# Side-chain changes in a nanobody designed against ferredoxin-2

The target was ferredoxin-2, a small iron–sulfur protein. The binding site comprised helical residues Val18 to Val20 and loop residues Met1, Cys21 to Asp24, Pro37 to Cys43, Val45, Thr81 and Ile82. All structures and binding effects described here were computed, and none was measured.

Target sequence: MTYVVTDNCIACKYTDCVEVCPVDCFYEGENTLVIHPDECIDCGVCEPECPADAIRPDTEPGMEDWVEFNRTYASQWPVITIKKDPMPDHKKYDGETGKREKYFSPNPGTGD

Starting nanobody (116 residues): EVQLVESGGGLVQAGGSLRLFCAASGFTFSNGLAAWLRQAPGKRREWVALILLDGSLIYADSVKDRFTISRDNAKNTVSLQMNSLKPEDTAIYFCARKSPGRGSLWGQGTQVTVSS

Numbering is sequential along each chain rather than by an antibody scheme. Each round changed the nanobody and compared the result with the running best, initially the starting design.

## 1. G101R and G103D

Together, G101R and G103D in CDR3 were predicted to weaken binding greatly. Gly101 had formed a backbone hydrogen bond with target Glu19, while Gly103 lay at the edge of target Asp24 and Thr81. The variant had no reliable pose. Lost glycine flexibility or repulsion between Asp103 and Asp24 may have contributed.

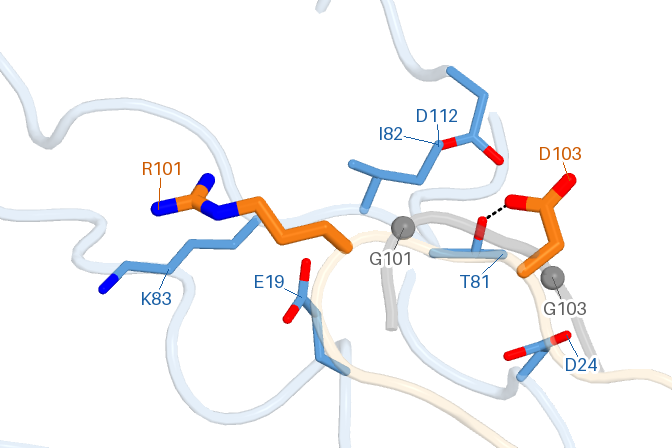
G101R and G103D near target Glu19, Asp24 and Thr81, with old side chains gray, new ones orange and target residues blue. Dashes in these pictures mark polar contacts in a single prediction; the text goes by what most predictions agree on, which may be fewer bonds.

## 2. L33P and A35K

With L33P and A35K in CDR1, the binder fell far below the running best in predicted binding. Leu33 had packed against target Val20 and Pro22, and Ala35 had grazed Pro22. No dependable pose emerged. Proline may have distorted the backbone, and lysine seemed ill suited to this nonpolar patch.

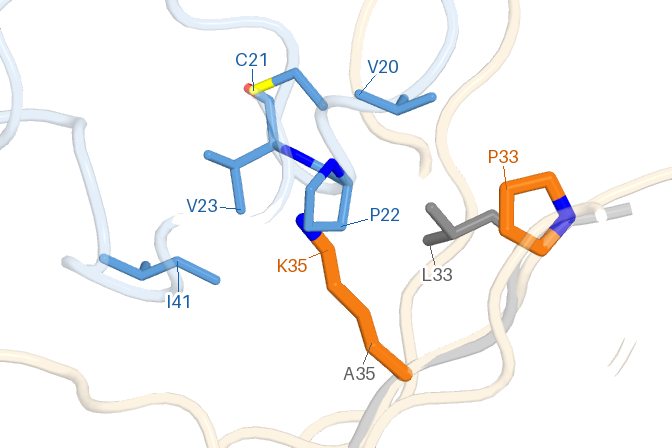
L33P and A35K, laid onto the earlier pose, near target Val20, Pro22 and Val23.

## 3. L53Y

The L53Y mutant, changed in CDR2, looked like an improvement in the model and became the running best. Leu53 had packed against target Val20 alone. Tyrosine kept that contact, extended the packing to Glu19 and hydrogen-bonded to the Glu19 backbone. A broad ring with a polar tip apparently suited this partly polar helical surface.

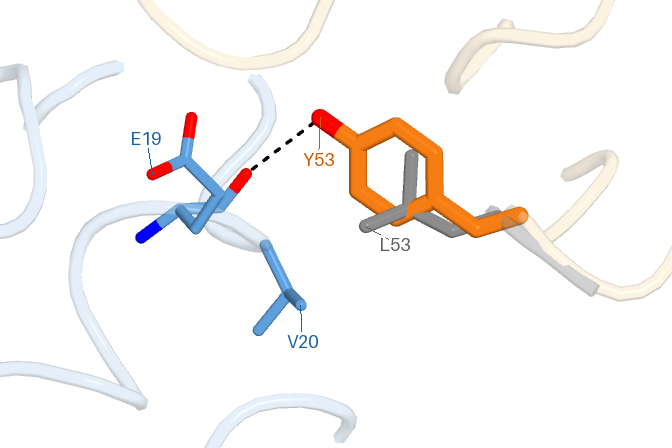
L53Y beside target Glu19 and Val20.

## 4. Y53P and S104M

Combining Y53P with the CDR3 change S104M left predicted affinity much lower. Tyr53 had engaged target Glu19 and Val20. Ser104 had hydrogen-bonded to the backbones of target Cys21 and Pro22, and to Asp24 through both its side chain and backbone. The variant could not be placed with confidence, possibly because both hydroxyl groups were gone.

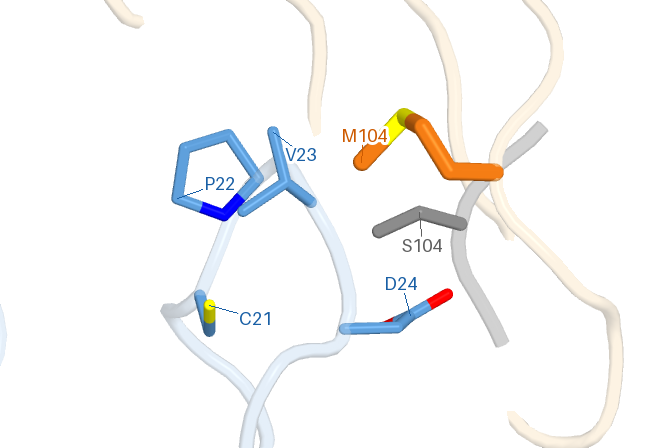
S104M near target Cys21, Pro22, Val23 and Asp24.

## 5. L50K and R102P

With L50K in CDR2 and R102P in CDR3, modelled binding was sharply reduced. Leu50 had lightly touched target Pro22, Cys43 and Val45, while Arg102 had brushed Thr81 and Ile82. No convincing pose remained. A charge in a hydrophobic patch or a constrained CDR3 backbone could have been responsible.

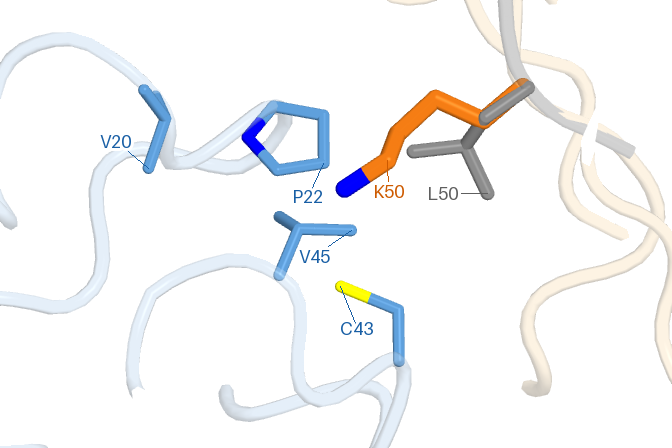
L50K, laid onto the earlier pose, near target Pro22, Cys43 and Val45.

## 6. L52D and R102A

The pairing of L52D in CDR2 with R102A was a large predicted loss. Leu52 had packed against target Val45, whereas aspartate made no lasting contact. Ala102 remained marginal to target Thr81 and Ile82, as arginine had been, and binder Leu50 gained packing against Cys43. The lost hydrophobic contact was the likelier cause, although it was not tested alone.

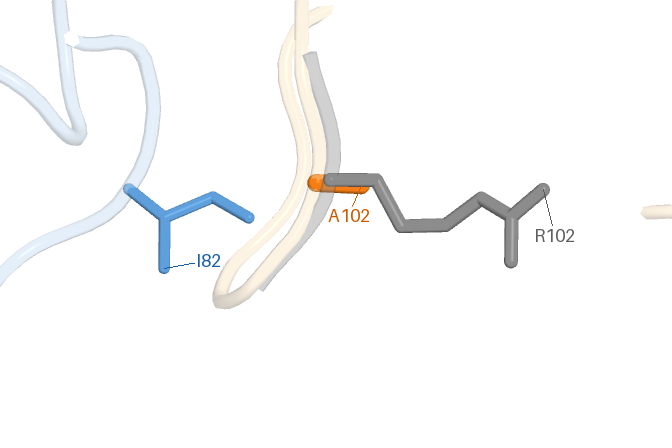
R102A beside target Ile82.

## 7. R102S and S104R

R102S and S104R were together expected to weaken binding severely. Arg102 had made only glancing contact, but Ser104 had supplied hydrogen bonds to target Cys21, Pro22 and Asp24. No reliable pose was obtained. Arginine can pair with aspartate, but may have been too long to reproduce serine's close fit.

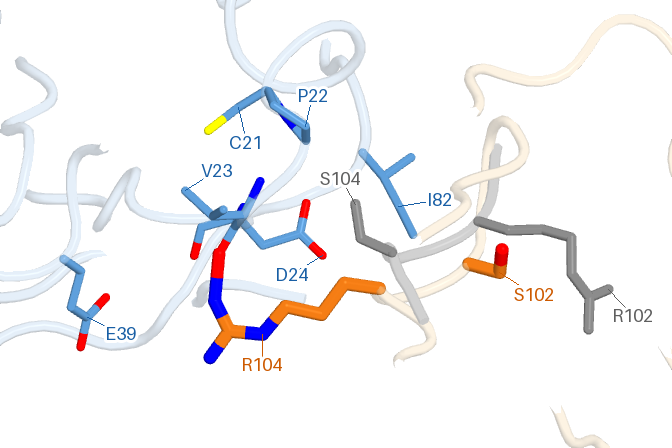
R102S and S104R near target Cys21, Pro22, Asp24 and Ile82.

## 8. L52S and S104Y

With L52S and S104Y in place, the modelled binder greatly underperformed the running best. It also adopted a different pose. Ser52 hydrogen-bonded to the backbone of target Pro22, replacing leucine's packing against Val45. Tyr104 left the Cys21 to Asp24 loop, packing against target Glu39 and bonding to its backbone. These contacts apparently did not compensate for the original arrangement.

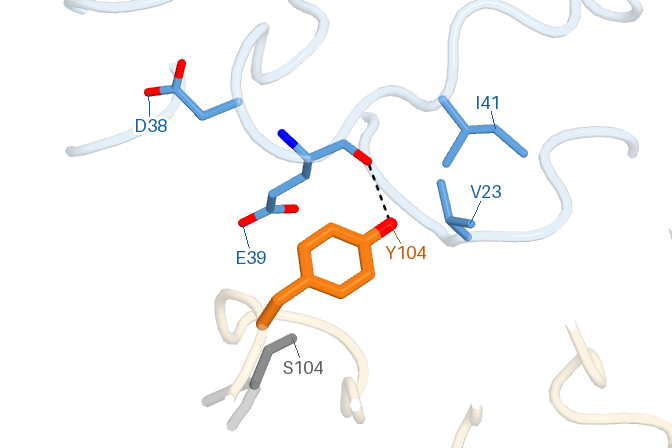
S104Y near target Val23, Asp38, Glu39 and Ile41, with the old binder laid onto the new pose.

## 9. S104G

The S104G mutant appeared to be a step backward in predicted binding. Glycine kept the backbone hydrogen bond to target Asp24 but lost serine's other bonds to Cys21, Pro22 and Asp24. Binder Leu50 gained packing against target Cys43, and binder Lys98 bonded to the Val18 backbone. In this background, the hydroxyl seemed worth more than those gains.

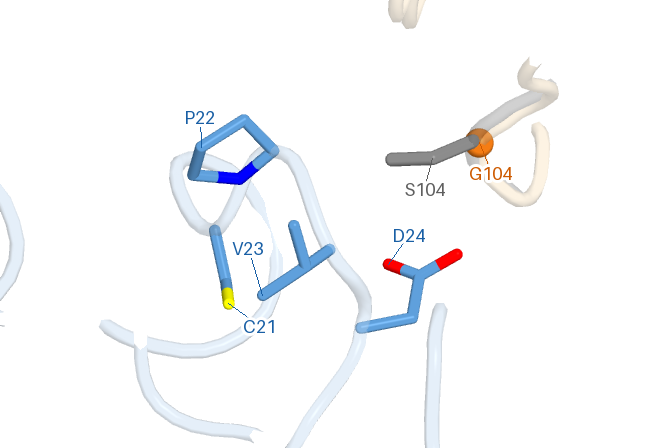
S104G beside target Cys21, Pro22, Val23 and Asp24.

## 10. Y53P and S104R

Y53P with S104R left computed affinity far lower. Pro53 retained packing against target Val20 but lost tyrosine's contacts with Glu19. In place of serine's bonds, Arg104 formed a salt bridge with target Asp24, packed against Val23 and Asp24, and bonded to the Pro22 and Val23 backbones.

Binder Lys98 gained bonds to the backbones of target Val18 and Cys21, while framework Arg44 lost its bond to Pro37. Even a new salt bridge thus did not ensure a better prediction.

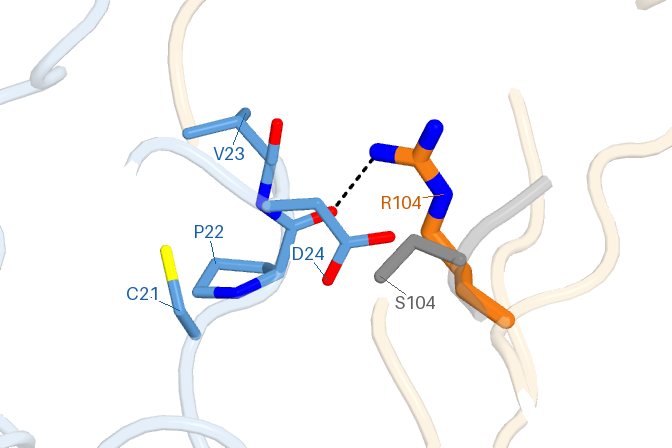
S104R beside target Cys21, Pro22, Val23 and Asp24.

## 11. S104W

With S104W applied, predicted binding was greatly reduced. The small, hydrogen-bonding serine gave way to a bulky indole, and the model found no dependable pose. This single change suggested that the space beside target Cys21 to Asp24 accommodated large side chains poorly.

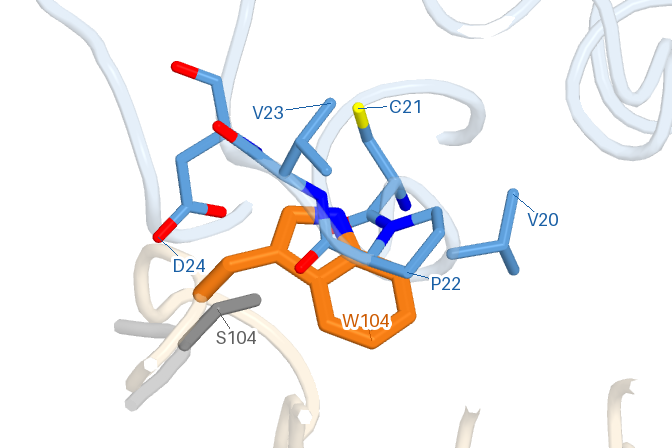
S104W, laid onto the earlier pose, near target Cys21, Pro22, Val23 and Asp24.

## 12. G101S

G101S was a major loss for modelled binding. Glycine's backbone bond to target Glu19 disappeared, and serine only grazed Ile82. Binder Ser104 lost its bond to target Cys21, Arg44 exchanged the Pro37 backbone for that of Asp38, and Lys98 gained bonds to the Val18 and Cys21 backbones. The loop probably needed glycine's compactness or conformational freedom to reach Glu19.

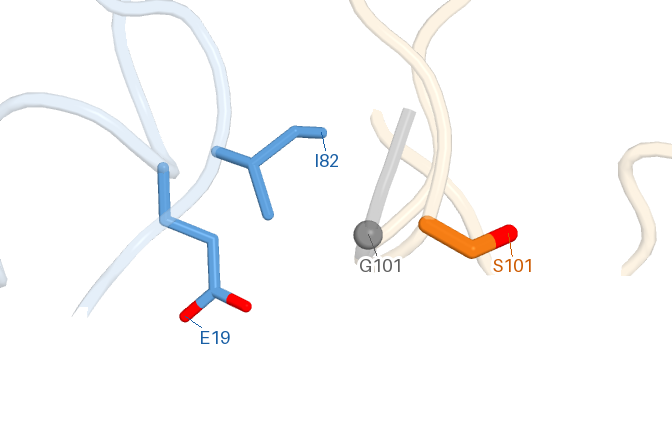
G101S near target Glu19 and Ile82.

## 13. L33Y and S99A

L33Y and the CDR3 change S99A were jointly predicted to weaken binding substantially. Leu33 had rested against target Val20 and Pro22, whereas Ser99 had scarcely reached Glu19. The variant lacked a trustworthy pose. Crowding by the tyrosine ring was plausible, but a role for serine in shaping CDR3 could not be excluded.

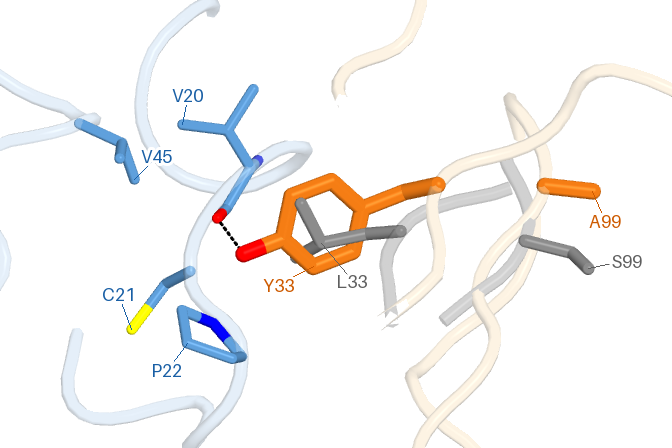
L33Y and S99A near target Val20, Pro22 and Val45.

## 14. G32D and G103P

With G32D in CDR1 and G103P in CDR3, the binder outperformed the running best in the prediction and replaced it. Position 32 made no sustained target contact before or after. Pro103 packed against target Thr81, which glycine had only skimmed.

Binder Lys98 gained packing against target Cys21, while Ser104 gained packing against Pro22 and lost its Cys21 bond. Proline may have steadied the loop while adding nonpolar surface, although neither change was isolated.

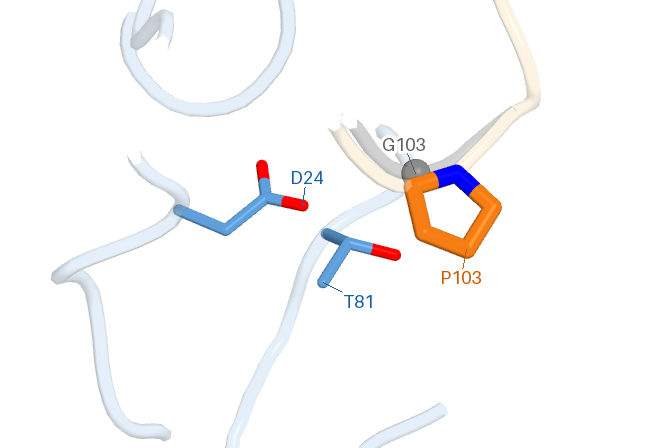
G103P beside target Asp24 and Thr81.

## 15. G101R and P103Y

The G101R and P103Y mutant looked far worse in the model. The changes replaced the glycine that bonded to target Glu19 and the proline that packed against Thr81, and no reliable pose resulted. This agreed with a need for glycine at 101, leaving tyrosine's own effect unresolved.

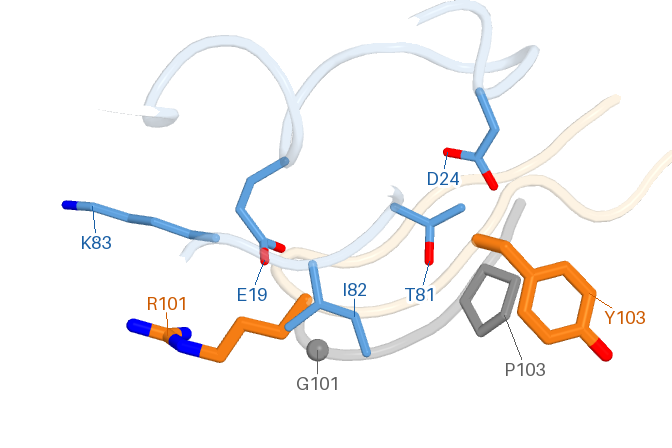
G101R and P103Y, laid onto the earlier pose, near target Glu19, Asp24 and Thr81.

## 16. P100I and S104G

P100I and S104G, both in CDR3, left predicted affinity higher, and the variant became the running best. Ile100, like proline, only brushed target Glu19. Gly104 retained the backbone bond to target Asp24 but gave up serine's side-chain bond to it and the Pro22 contacts. Framework Arg45 gained packing against target Val23 and a bond to the Glu39 backbone, while Lys98 lost its Cys21 packing.

S104G alone had been unfavorable in round 9. Its effect may have depended on the loop now containing Ile100 and Pro103, or P100I may have outweighed its cost.

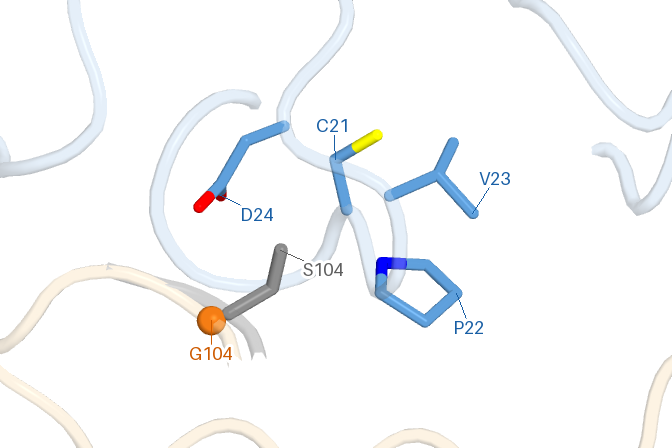
S104G beside target Cys21, Pro22, Val23 and Asp24.

## 17. R102L

With R102L applied, predicted binding was roughly maintained, and the change was not carried forward. Leucine, like arginine, made only marginal contact with target Thr81 and Ile82. The positive charge at 102 therefore seemed to contribute little.

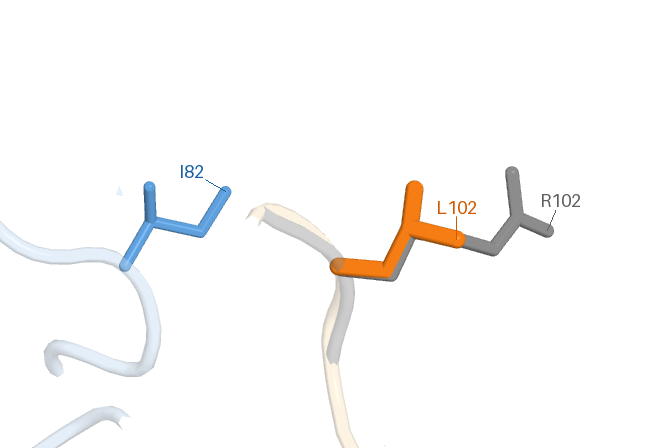
R102L beside target Ile82.

## 18. L33W and Y53R

L33W with Y53R amounted to a heavy predicted loss. Leu33 had packed against target Val20 and Pro22, and Tyr53 against Glu19 and Val20. The variant had no credible pose. Tryptophan may have overfilled the space, and arginine, despite the nearby glutamate, may have been a poor substitute for the ring.

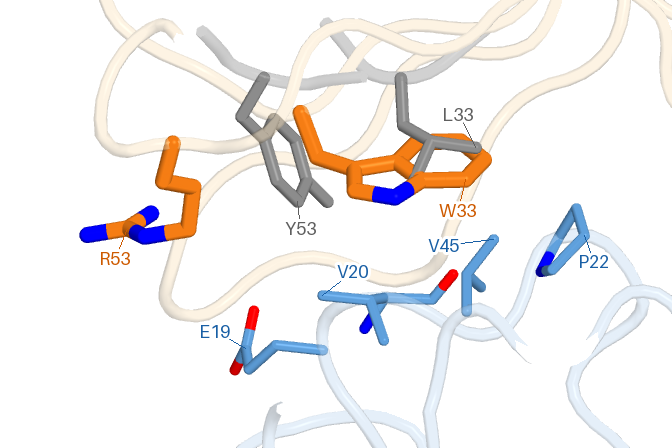
L33W and Y53R near target Glu19, Val20 and Pro22.

## Final design

The overall best design came from round 16 and carried G32D, L53Y, P100I, G103P and S104G. Its predicted binding was far better than that of the starting nanobody, and its interface was modelled with confidence.

Final sequence: EVQLVESGGGLVQAGGSLRLFCAASGFTFSNDLAAWLRQAPGKRREWVALILYDGSLIYADSVKDRFTISRDNAKNTVSLQMNSLKPEDTAIYFCARKSIGRPGLWGQGTQVTVSS

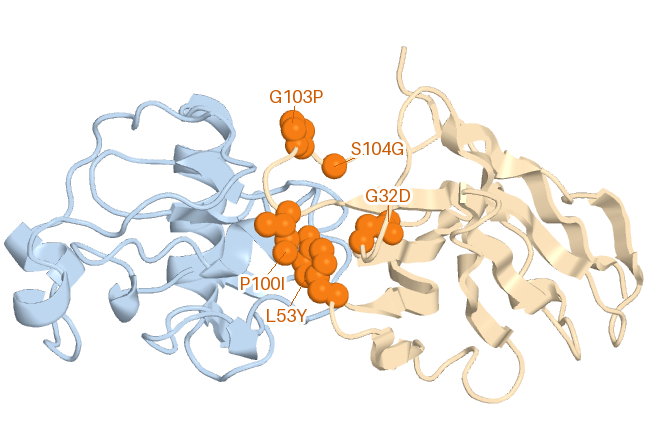
The final complex, with the target pale blue, the binder pale orange and side chains differing from the start as orange spheres.

## What the predictions favored

The predictions favored compact hydrophobic side chains at binder Leu33, Ala35, Leu50 and Leu52, covering target Val20, Pro22, Cys43 and Val45. At 53 they favored tyrosine, which combined packing with a hydrogen bond to the Glu19 backbone.

In CDR3, binder Lys98 formed a salt bridge with target Asp24, and Gly101 bonded to Glu19 through its backbone. Position 104 did best with serine or glycine, depending on the surrounding loop. Pro103, Ile100 and the CDR1 residue Asp32 arrived in favorable pairs, while position 102 tolerated leucine.

Framework residues, never varied, completed the interface. Binder Arg44 and Arg45 bonded to the target backbone at Met1, Pro37, Glu39 and Cys40, Trp47 engaged Ile41 to Cys43, and Trp106 packed against Val23.

The predictions argued against replacing Gly101 or placing a large side chain at 104. On the weaker evidence of paired changes, they also disfavored charges at 35, 50 and 52, aromatic residues or proline at 33, and the loss of Tyr53.